Mutations in a nanobody modelled against a Tsuneonella carrier domain-containing protein

The starting design was a 126-residue nanobody (VHH) that sat against a carrier domain-containing protein from Tsuneonella through its CDR2 and CDR3 loops. Structures and binding changes alike came from a structure prediction model's assessment of each variant, and none was measured. Residues are numbered sequentially along each chain, without an antibody numbering scheme.

Target sequence: MLESVGLGGDGDEAIAIENAFARFGVDVPIEDAPKWVTVGDVWSSLCRIVPRAPDQPDAFLRFCTALACESSVDPRLVDQDSRLLV

Starting design: QVQLVESGGGLVQPGGSLRLSCAASGSDFSSYYSGWYRQAPGKQRELVAHIYLGRFITYADSVKGRFTISRDNAKNTVYLQMNSLKPEDTAVYYCNEKHGKVENGYLKTSGTYDSWGQGTQVTVSS

Predicted structure:
């Protein structure tokens, strides 16, 4: 289990979050942002908007891959309790 | 189109304080990212601090505990409070904002754009 995706430098969390929602074809639900501390918080927002997202093949891994695109972490090590920022 | 104007730079002694301001004008687009960057002679521009989605605040390690970023949405102004200044903080400081249209609580991914200020010099010297 990875403690953190390691975001928080050079604006990488902006790119990561935008990529994650874009991967599933939706805009960023900025009203949810106050809740976002962990990967699971953002994933829950996505699943509210795209209820069938968990049914897609490797959906959570694809989501984590988009979140980790600006960091060097292995997205297979990310879980819902992993923090977004360092 | 948004225009950003920095102010508050200047010459200050080590240990002193400055407050930088970055005032935005000119657009109906919402700012969803505000950041301060700095560039010293011969170095690459580096992030100092930013606010993303009004929620995620990040500082460079070299300024943590000394600098504070904040935003006054009513004034469309972002601030950088710089305390305990050191000679290595000498640089031109730039503000950066990213703008986009917000509809029904969603940030639209099309039509987003960056704005940069012209920079304000901060010099820390005895």
């Amino acid at each position: 289990m990875l403690e953190s995706v390691g975001l928080g430098g050079d604006g990488d969390e902006a790119i990561a979050i935008e990529n994650a929602f874009a991967r599933f074809g939706v805009d960023v639900p900025i009203e949810d942002a106050p809740k976002w501390v962990t990967v699971g918080d953002v994933w829950s927002s996505l699943c509210r908007i795209v209820p069938r997202a968990p049914d897609q093949p490797d959906a959570f891994l694809r989501f984590c891959t988009a979140l980790a695109c600006e960091s060097s972490v292995d997205p297979r090590l990310v879980d819902q309790d992993s923090r977004l920022l360092v | 189109q948004v225009q950003l104007v920095e102010s508050g730079g200047g010459l200050v002694q080590p240990g002193g304080s400055l407050r930088l301001s970055c005032a935005a004008s000119g657009s109906d687009f919402s700012s969803y990212y505000s950041g301060w960057y700095r560039q010293a002679p011969g170095k690459q521009r580096e992030l100092v601090a930013h606010i993303y989605l009004g929620r995620f605040i990040t500082y460079a390690d070299s300024v943590k505990g000394r600098f504070t970023i904040s935003r006054d949405n009513a004034k469309n102004t972002v601030y950088l409070q710089m305390n305990s200044l050191k000679p290595e903080d000498t640089a031109v400081y730039y503000c950066n904002e990213k703008h986009g249209k917000v509809e029904n609580g969603y940030l639209k991914t099309s039509g987003t754009y960056d704005s940069w200020g012209q920079g304000t010099q901060v010099t820390v010297s005895s």

In CDR2, binder H50 and Y52 hydrogen-bonded to target E13 and E18, respectively, while binder F56 lay against a largely hydrophobic patch that included target I17 and W36. CDR3 ran along target residues 27 to 30, held by backbone hydrogen bonds and a salt bridge from binder K108 to target D27. Each candidate was made from the working design, the best at that point, and compared with it.

The first candidate changed R to V at position 55 in CDR2, where arginine had touched target A33 and P34 and hydrogen-bonded to the P34 backbone. The mutation improved predicted affinity and was carried forward. Valine gave up the hydrogen bond but touched both residues, and binder T109 gained a hydrogen bond to target D27. A compact nonpolar side chain probably suited the alanine and proline surface better than a long, charged one.

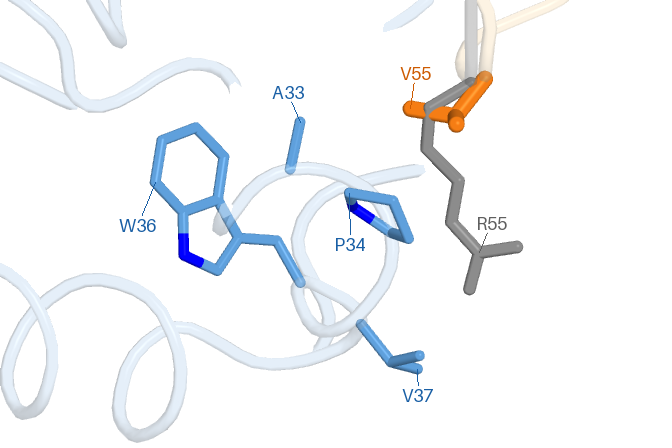
R to V at position 55 near target A33, P34 and W36, with the old side chain gray, the new one orange and target residues blue. Here and below, any dashes link polar atoms that lie close in one sampled model; the text goes by what most predictions agree on, which may be fewer bonds.

The next candidate combined H to S at position 50, V to M at position 102 and L to F at position 107. H50 had contacted target G11 and E13, V102 had touched target I30, and L107 had paired with the backbone of target V28. The candidate was predicted to underperform the working design by far. It could not be placed reliably, and the cause could not be assigned to one mutation.

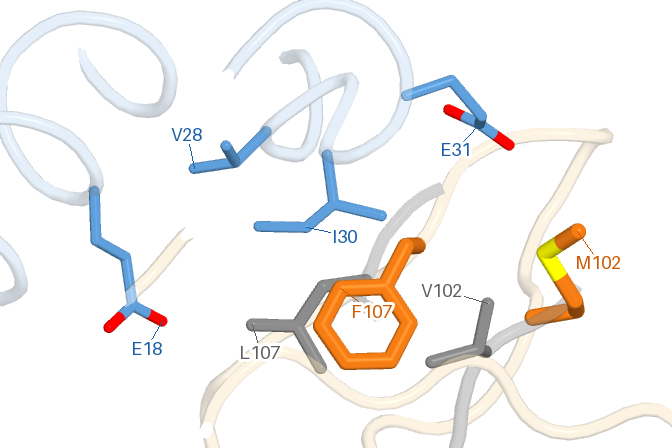
L to F at position 107 and V to M at position 102, with target E18, V28, I30 and E31.

Y to W at position 52 was then tried with L to H at position 107 and K to Y at position 108. Y52 had lain against target E13, A14 and I17, hydrogen-bonding to E18 and the A14 backbone, while L107 and K108 had held target V28 and D27. The binding prediction was essentially no change, so the working design stayed. In a shifted pose, W52 covered target A14, I17 and E18, H107 hydrogen-bonded to target I30 and E31, and Y108 spread over target residues 27 to 29 and I49. These contacts may have offset the lost salt bridge and hydrogen bonds.

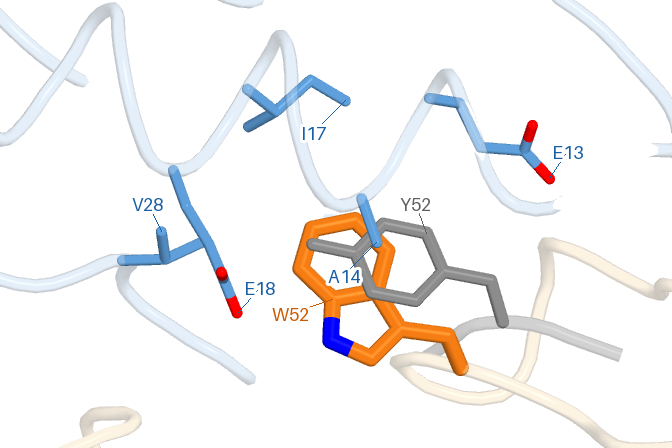
Y to W at position 52, with target E13, A14, I17 and E18.

Another candidate carried Y to F at position 52, Y to Q at position 106 and T to S at position 109. Y52 had hydrogen-bonded to target E18, Y106 had rested on target D27, P29 and I49, and T109 had hydrogen-bonded to D27. Predicted affinity stood far below that of the working design, with no dependable pose. Losing the hydroxyl at 52 or the ring at 106 might have contributed, but neither was isolated.

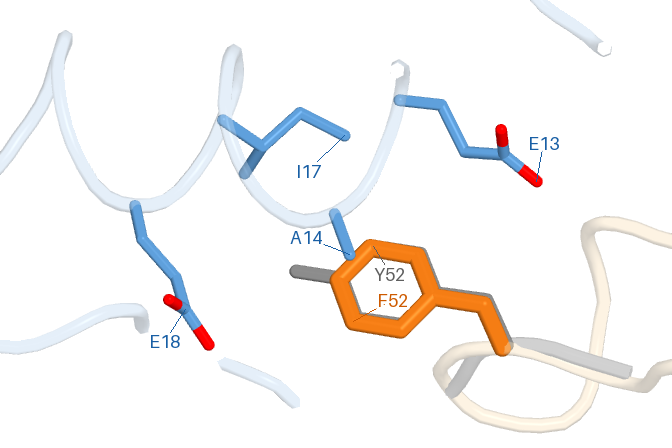
Y to F at position 52, with target E13, A14, I17 and E18.

Y to K at position 52 was tested alone, replacing the ring that lay along target E13, A14 and I17. It greatly weakened predicted affinity, and the model found no convincing placement. A positive charge near target E13 and E18 apparently could not substitute for a broad, rigid side chain.

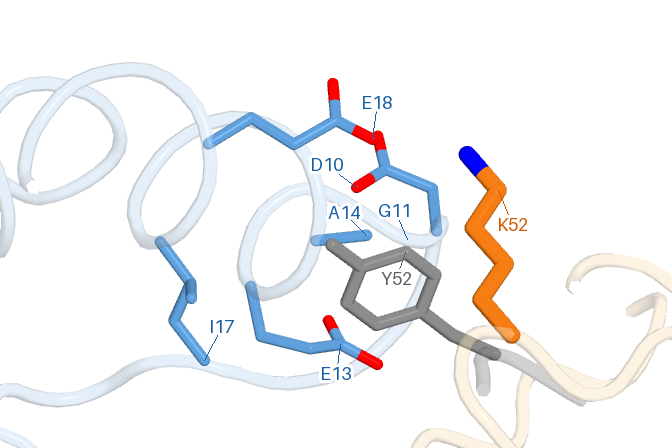
Y to K at position 52, with target E13, A14, I17 and E18 among the residues drawn.

L to F at position 107 was also tested alone, at the residue whose backbone paired with target V28. This candidate fell far short of the working design in the prediction and had no reliable pose. The bulkier ring may have fitted poorly beside the paired backbones, and it could have sufficed to explain the earlier triple mutant that contained it.

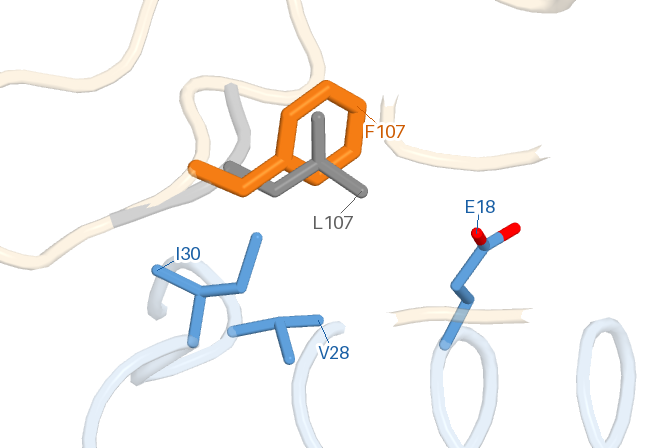
L to F at position 107, with target E18, V28 and I30.

Y to I at position 52 was paired with K to P at position 108, replacing the partners of target E18 and D27. The computed result was a large loss of binding, with the placement uncertain. Isoleucine lacked both ring and hydroxyl, and proline could form no salt bridge, but their effects were not separable here.

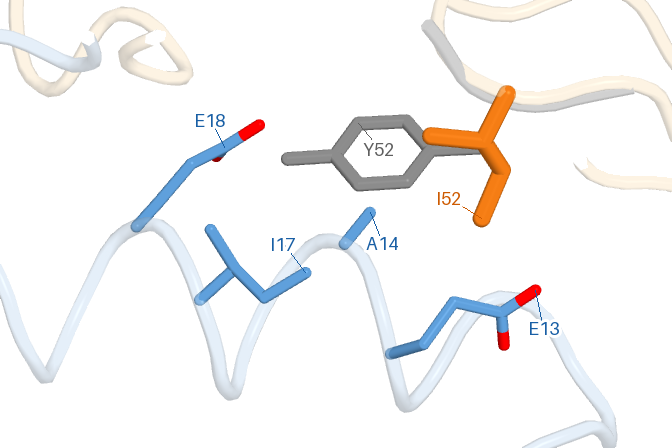
Y to I at position 52, laid onto the earlier design's pose, with target E13, A14, I17 and E18.

Y to M at position 52 followed, on its own, at the same site against the target helix bearing A14, I17 and E18. Modelled affinity was far lower than that of the working design, and no pose was well supported. Hydrophobicity alone seemed insufficient, since flexible methionine offered neither a flat face nor a hydrogen bond donor.

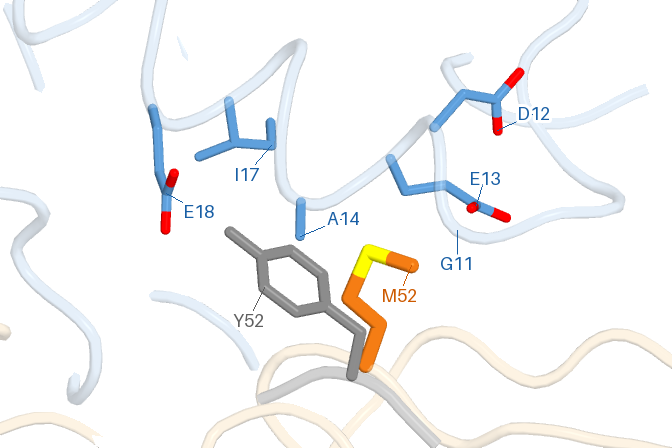
Y to M at position 52, with target E13, A14, I17 and E18 among the residues drawn.

F to L at position 56 was combined with K to P at position 108. F56 had contacted target E13, I17, W36, L84 and L85, and K108 had formed the salt bridge to target D27. Predicted affinity was left about as it was, and the candidate was not kept. L56 only grazed the patch and P108 made no consistent contact, while binder L107 gained contacts with target E18 and V28. Neither the ring at 56 nor the salt bridge appeared essential, which pointed to isoleucine as the likelier problem in the earlier pair containing P108.

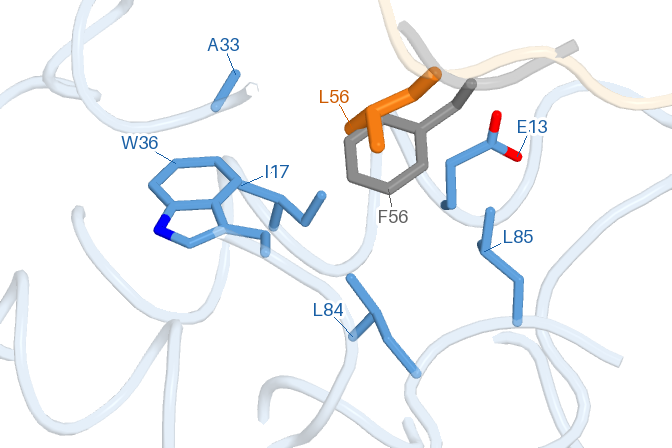
F to L at position 56, with target E13, I17, W36, L84 and L85.

In CDR1, Y to R at position 32 replaced a residue in slight contact with target E18. The candidate was predicted to underperform the working design. R32 formed a salt bridge to E18, so the contacts did not explain the loss.

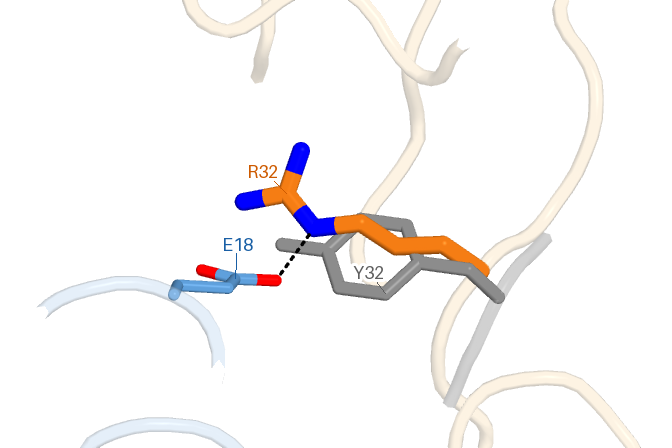
Y to R at position 32, with target E18.

The next candidate carried H to R at position 50, V to I at position 102 and K to P at position 108. The old residues had contacted target G11 and E13, I30, and D27, respectively. The prediction was a gain in binding, and this became the working design. R50 formed salt bridges to target D12 and E13 and a hydrogen bond to the G11 backbone. I102 still touched target I30, and P108 only brushed D27. Charge pairing by R50 was a plausible contributor, although no mutation was isolated.

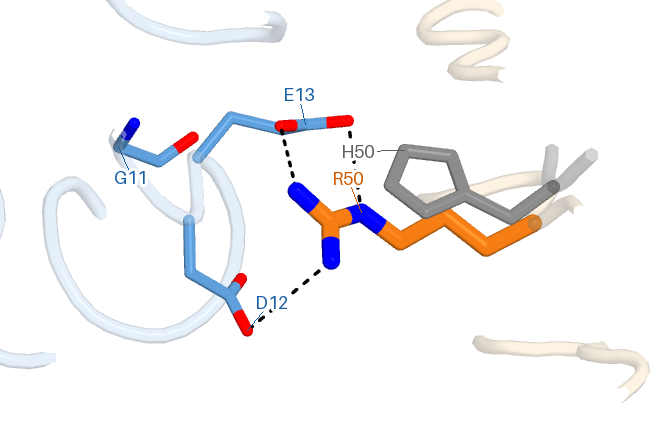
H to R at position 50, with target G11, D12 and E13.

Y to G at position 52, F to T at position 56 and T to I at position 109 were made together. Y52 and F56 had both covered target E13 and I17, and T109 had contacted target A22 and D27. Expected affinity lay far below that of the working design, and the complex could not be modelled with confidence. Removing two rings probably stripped away much of the CDR2 contact surface.

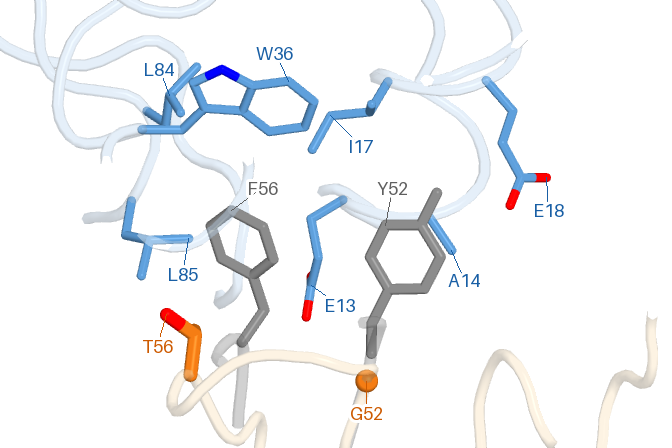
F to T at position 56 and Y to G at position 52, laid onto the earlier design's pose, with target E13, I17, E18 and W36.

F to T at position 56 was next paired with L to Y at position 107, altering the residues against target W36 and V28. The pair sharply weakened predicted affinity and gave no trustworthy pose. Tyrosine may have fitted as poorly as phenylalanine at 107, though the short threonine could also have contributed.

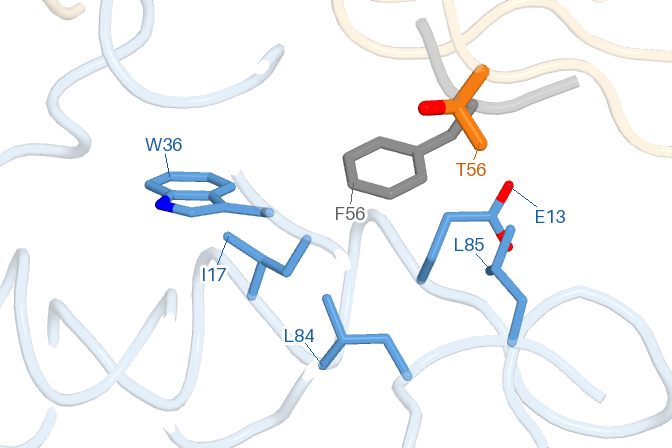
F to T at position 56, laid onto the earlier design's pose, with target I17, W36, L84 and L85.

F to L at position 56 was tried with G to N at position 105 and Y to N at position 106. F56 had lain in the target W36 patch, G105 had paired with the target I30 backbone, and Y106 had covered target D27, P29 and I49. The candidate did far worse than the working design in the prediction, with no settled placement. Because L56 had been tolerated earlier, the CDR3 mutations were the likelier cause, perhaps by distorting the loop or removing its ring.

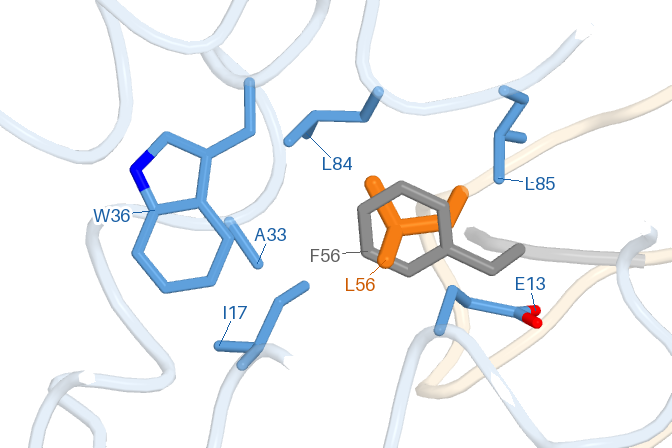
F to L at position 56, with target I17, W36, L84 and L85.

F to R at position 56 was combined with P to S at position 108. F56 had touched target E13, I17, W36, L84 and L85, whereas P108 had hardly reached target D27. The computed outcome was a gain, and both mutations were retained. R56 formed a salt bridge to target E13, lay against A33 and W36, and hydrogen-bonded to their backbones, while S108 remained peripheral. Binder Y32 gained a hydrogen bond to target E18, and the salt bridge to target D12 passed from binder R50 to K98. The contacts suggested that arginine exploited polar groups unavailable to phenylalanine, although it was not tested alone.

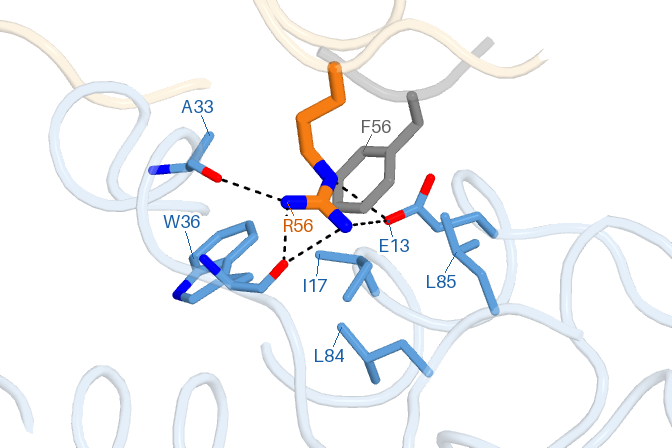
F to R at position 56, with target E13, A33 and W36 among the residues drawn.

L to F at position 107 was repeated in this background, where leucine touched target E18 and I30 and paired with V28. Predicted affinity stood far below that of the working design. F107 kept the backbone pairing but no longer touched target E18, and binder Y32 and K98 lost their bonds to target E18 and D12. The ring may have disturbed the seating of the neighboring loops.

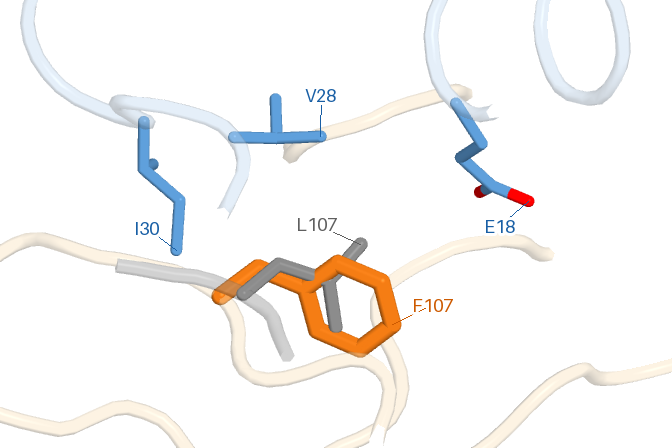
L to F at position 107, with target E18, V28 and I30.

V to A at position 55 shortened the side chain resting on target A33 and P34. It weakened predicted affinity severely, leaving the pose uncertain. Alanine was probably too small to cover a surface that both valine and arginine had reached.

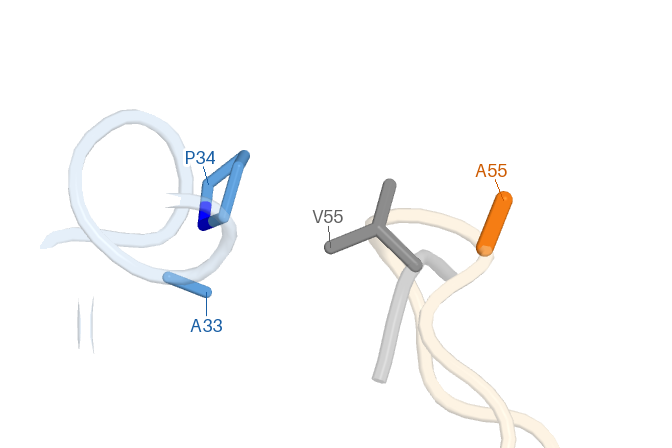
V to A at position 55, laid onto the earlier design's pose, with target A33 and P34.

T to Q at position 109 replaced a residue that touched target A22 and hydrogen-bonded through its backbone to target D27. The candidate was predicted to underperform the working design. Q109 kept that bond and added one to the target E18 backbone, but binder Y32 and K98 again lost their bonds to target E18 and D12. The longer side chain may have made its new contact at their expense.

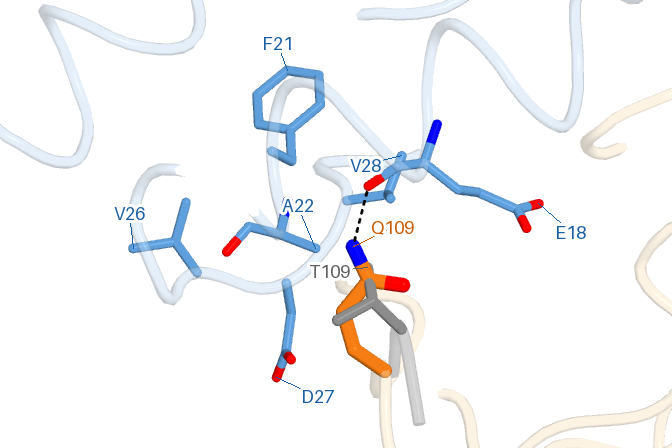
T to Q at position 109, with target E18, A22 and D27 among the residues drawn.

R to H at position 50 was combined with K to R at position 98 and S to H at position 108. R50 and K98 had formed salt bridges to target E13 and D12, respectively, and S108 had skimmed target D27. The prediction was a gain in binding, and all three were kept. The restored H50 hydrogen-bonded to E13, R98 retained the D12 salt bridge, and H108 made fuller contact with D27. With binder R56 already paired to target E13, arginine at 50 may have become redundant, but the gain could not be apportioned.

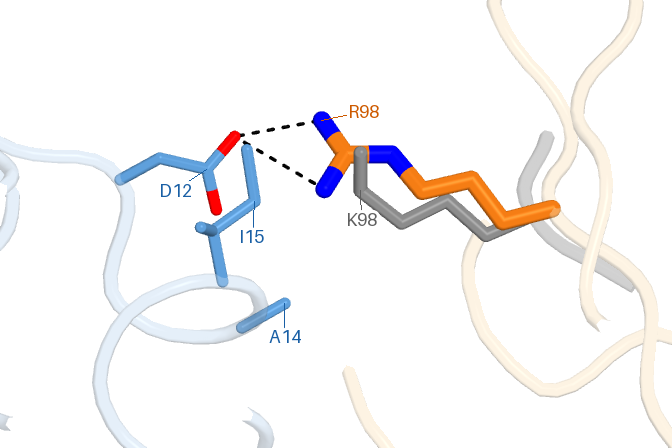
K to R at position 98, with target D12, A14 and I15.

That candidate was the best overall, with a confidently modelled interface and predicted binding far better than at the start. It differed from the starting design by V55, R56, R98, I102 and H108.

Final design: QVQLVESGGGLVQPGGSLRLSCAASGSDFSSYYSGWYRQAPGKQRELVAHIYLGVRITYADSVKGRFTISRDNAKNTVYLQMNSLKPEDTAVYYCNERHGKIENGYLHTSGTYDSWGQGTQVTVSS

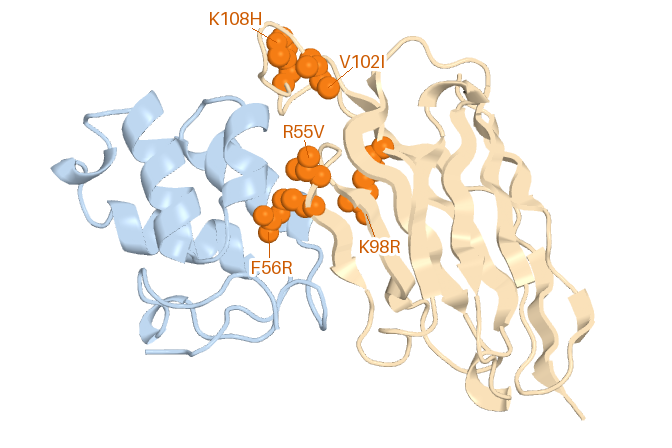
The final complex, with the target pale blue, the binder pale orange and side chains that differ from the start as orange spheres.

Overall, the predictions favored a binder that covered the target's nonpolar surfaces and paired with the acidic residues around them. In CDR2, they favored tyrosine at 52 against target A14, I17 and E18, with tryptophan tolerated in one combination, and valine at 55 on target A33 and P34. The best design placed arginines at 56 and 98 against target E13 and D12, with histidine sufficing at 50. In CDR3, it kept the backbone pairing of G105 and L107 with target I30 and V28, along with Y106 over target P29 and I49, an aliphatic side chain at 102 and threonine at 109. Position 108 accepted varied side chains.

The predictions argued against non-aromatic residues at 52, alanine at 55, phenylalanine at 107 and glutamine at 109. Positive charge was not favored everywhere on this acidic target, since lysine at 52 and arginine at 32 both lowered predicted affinity.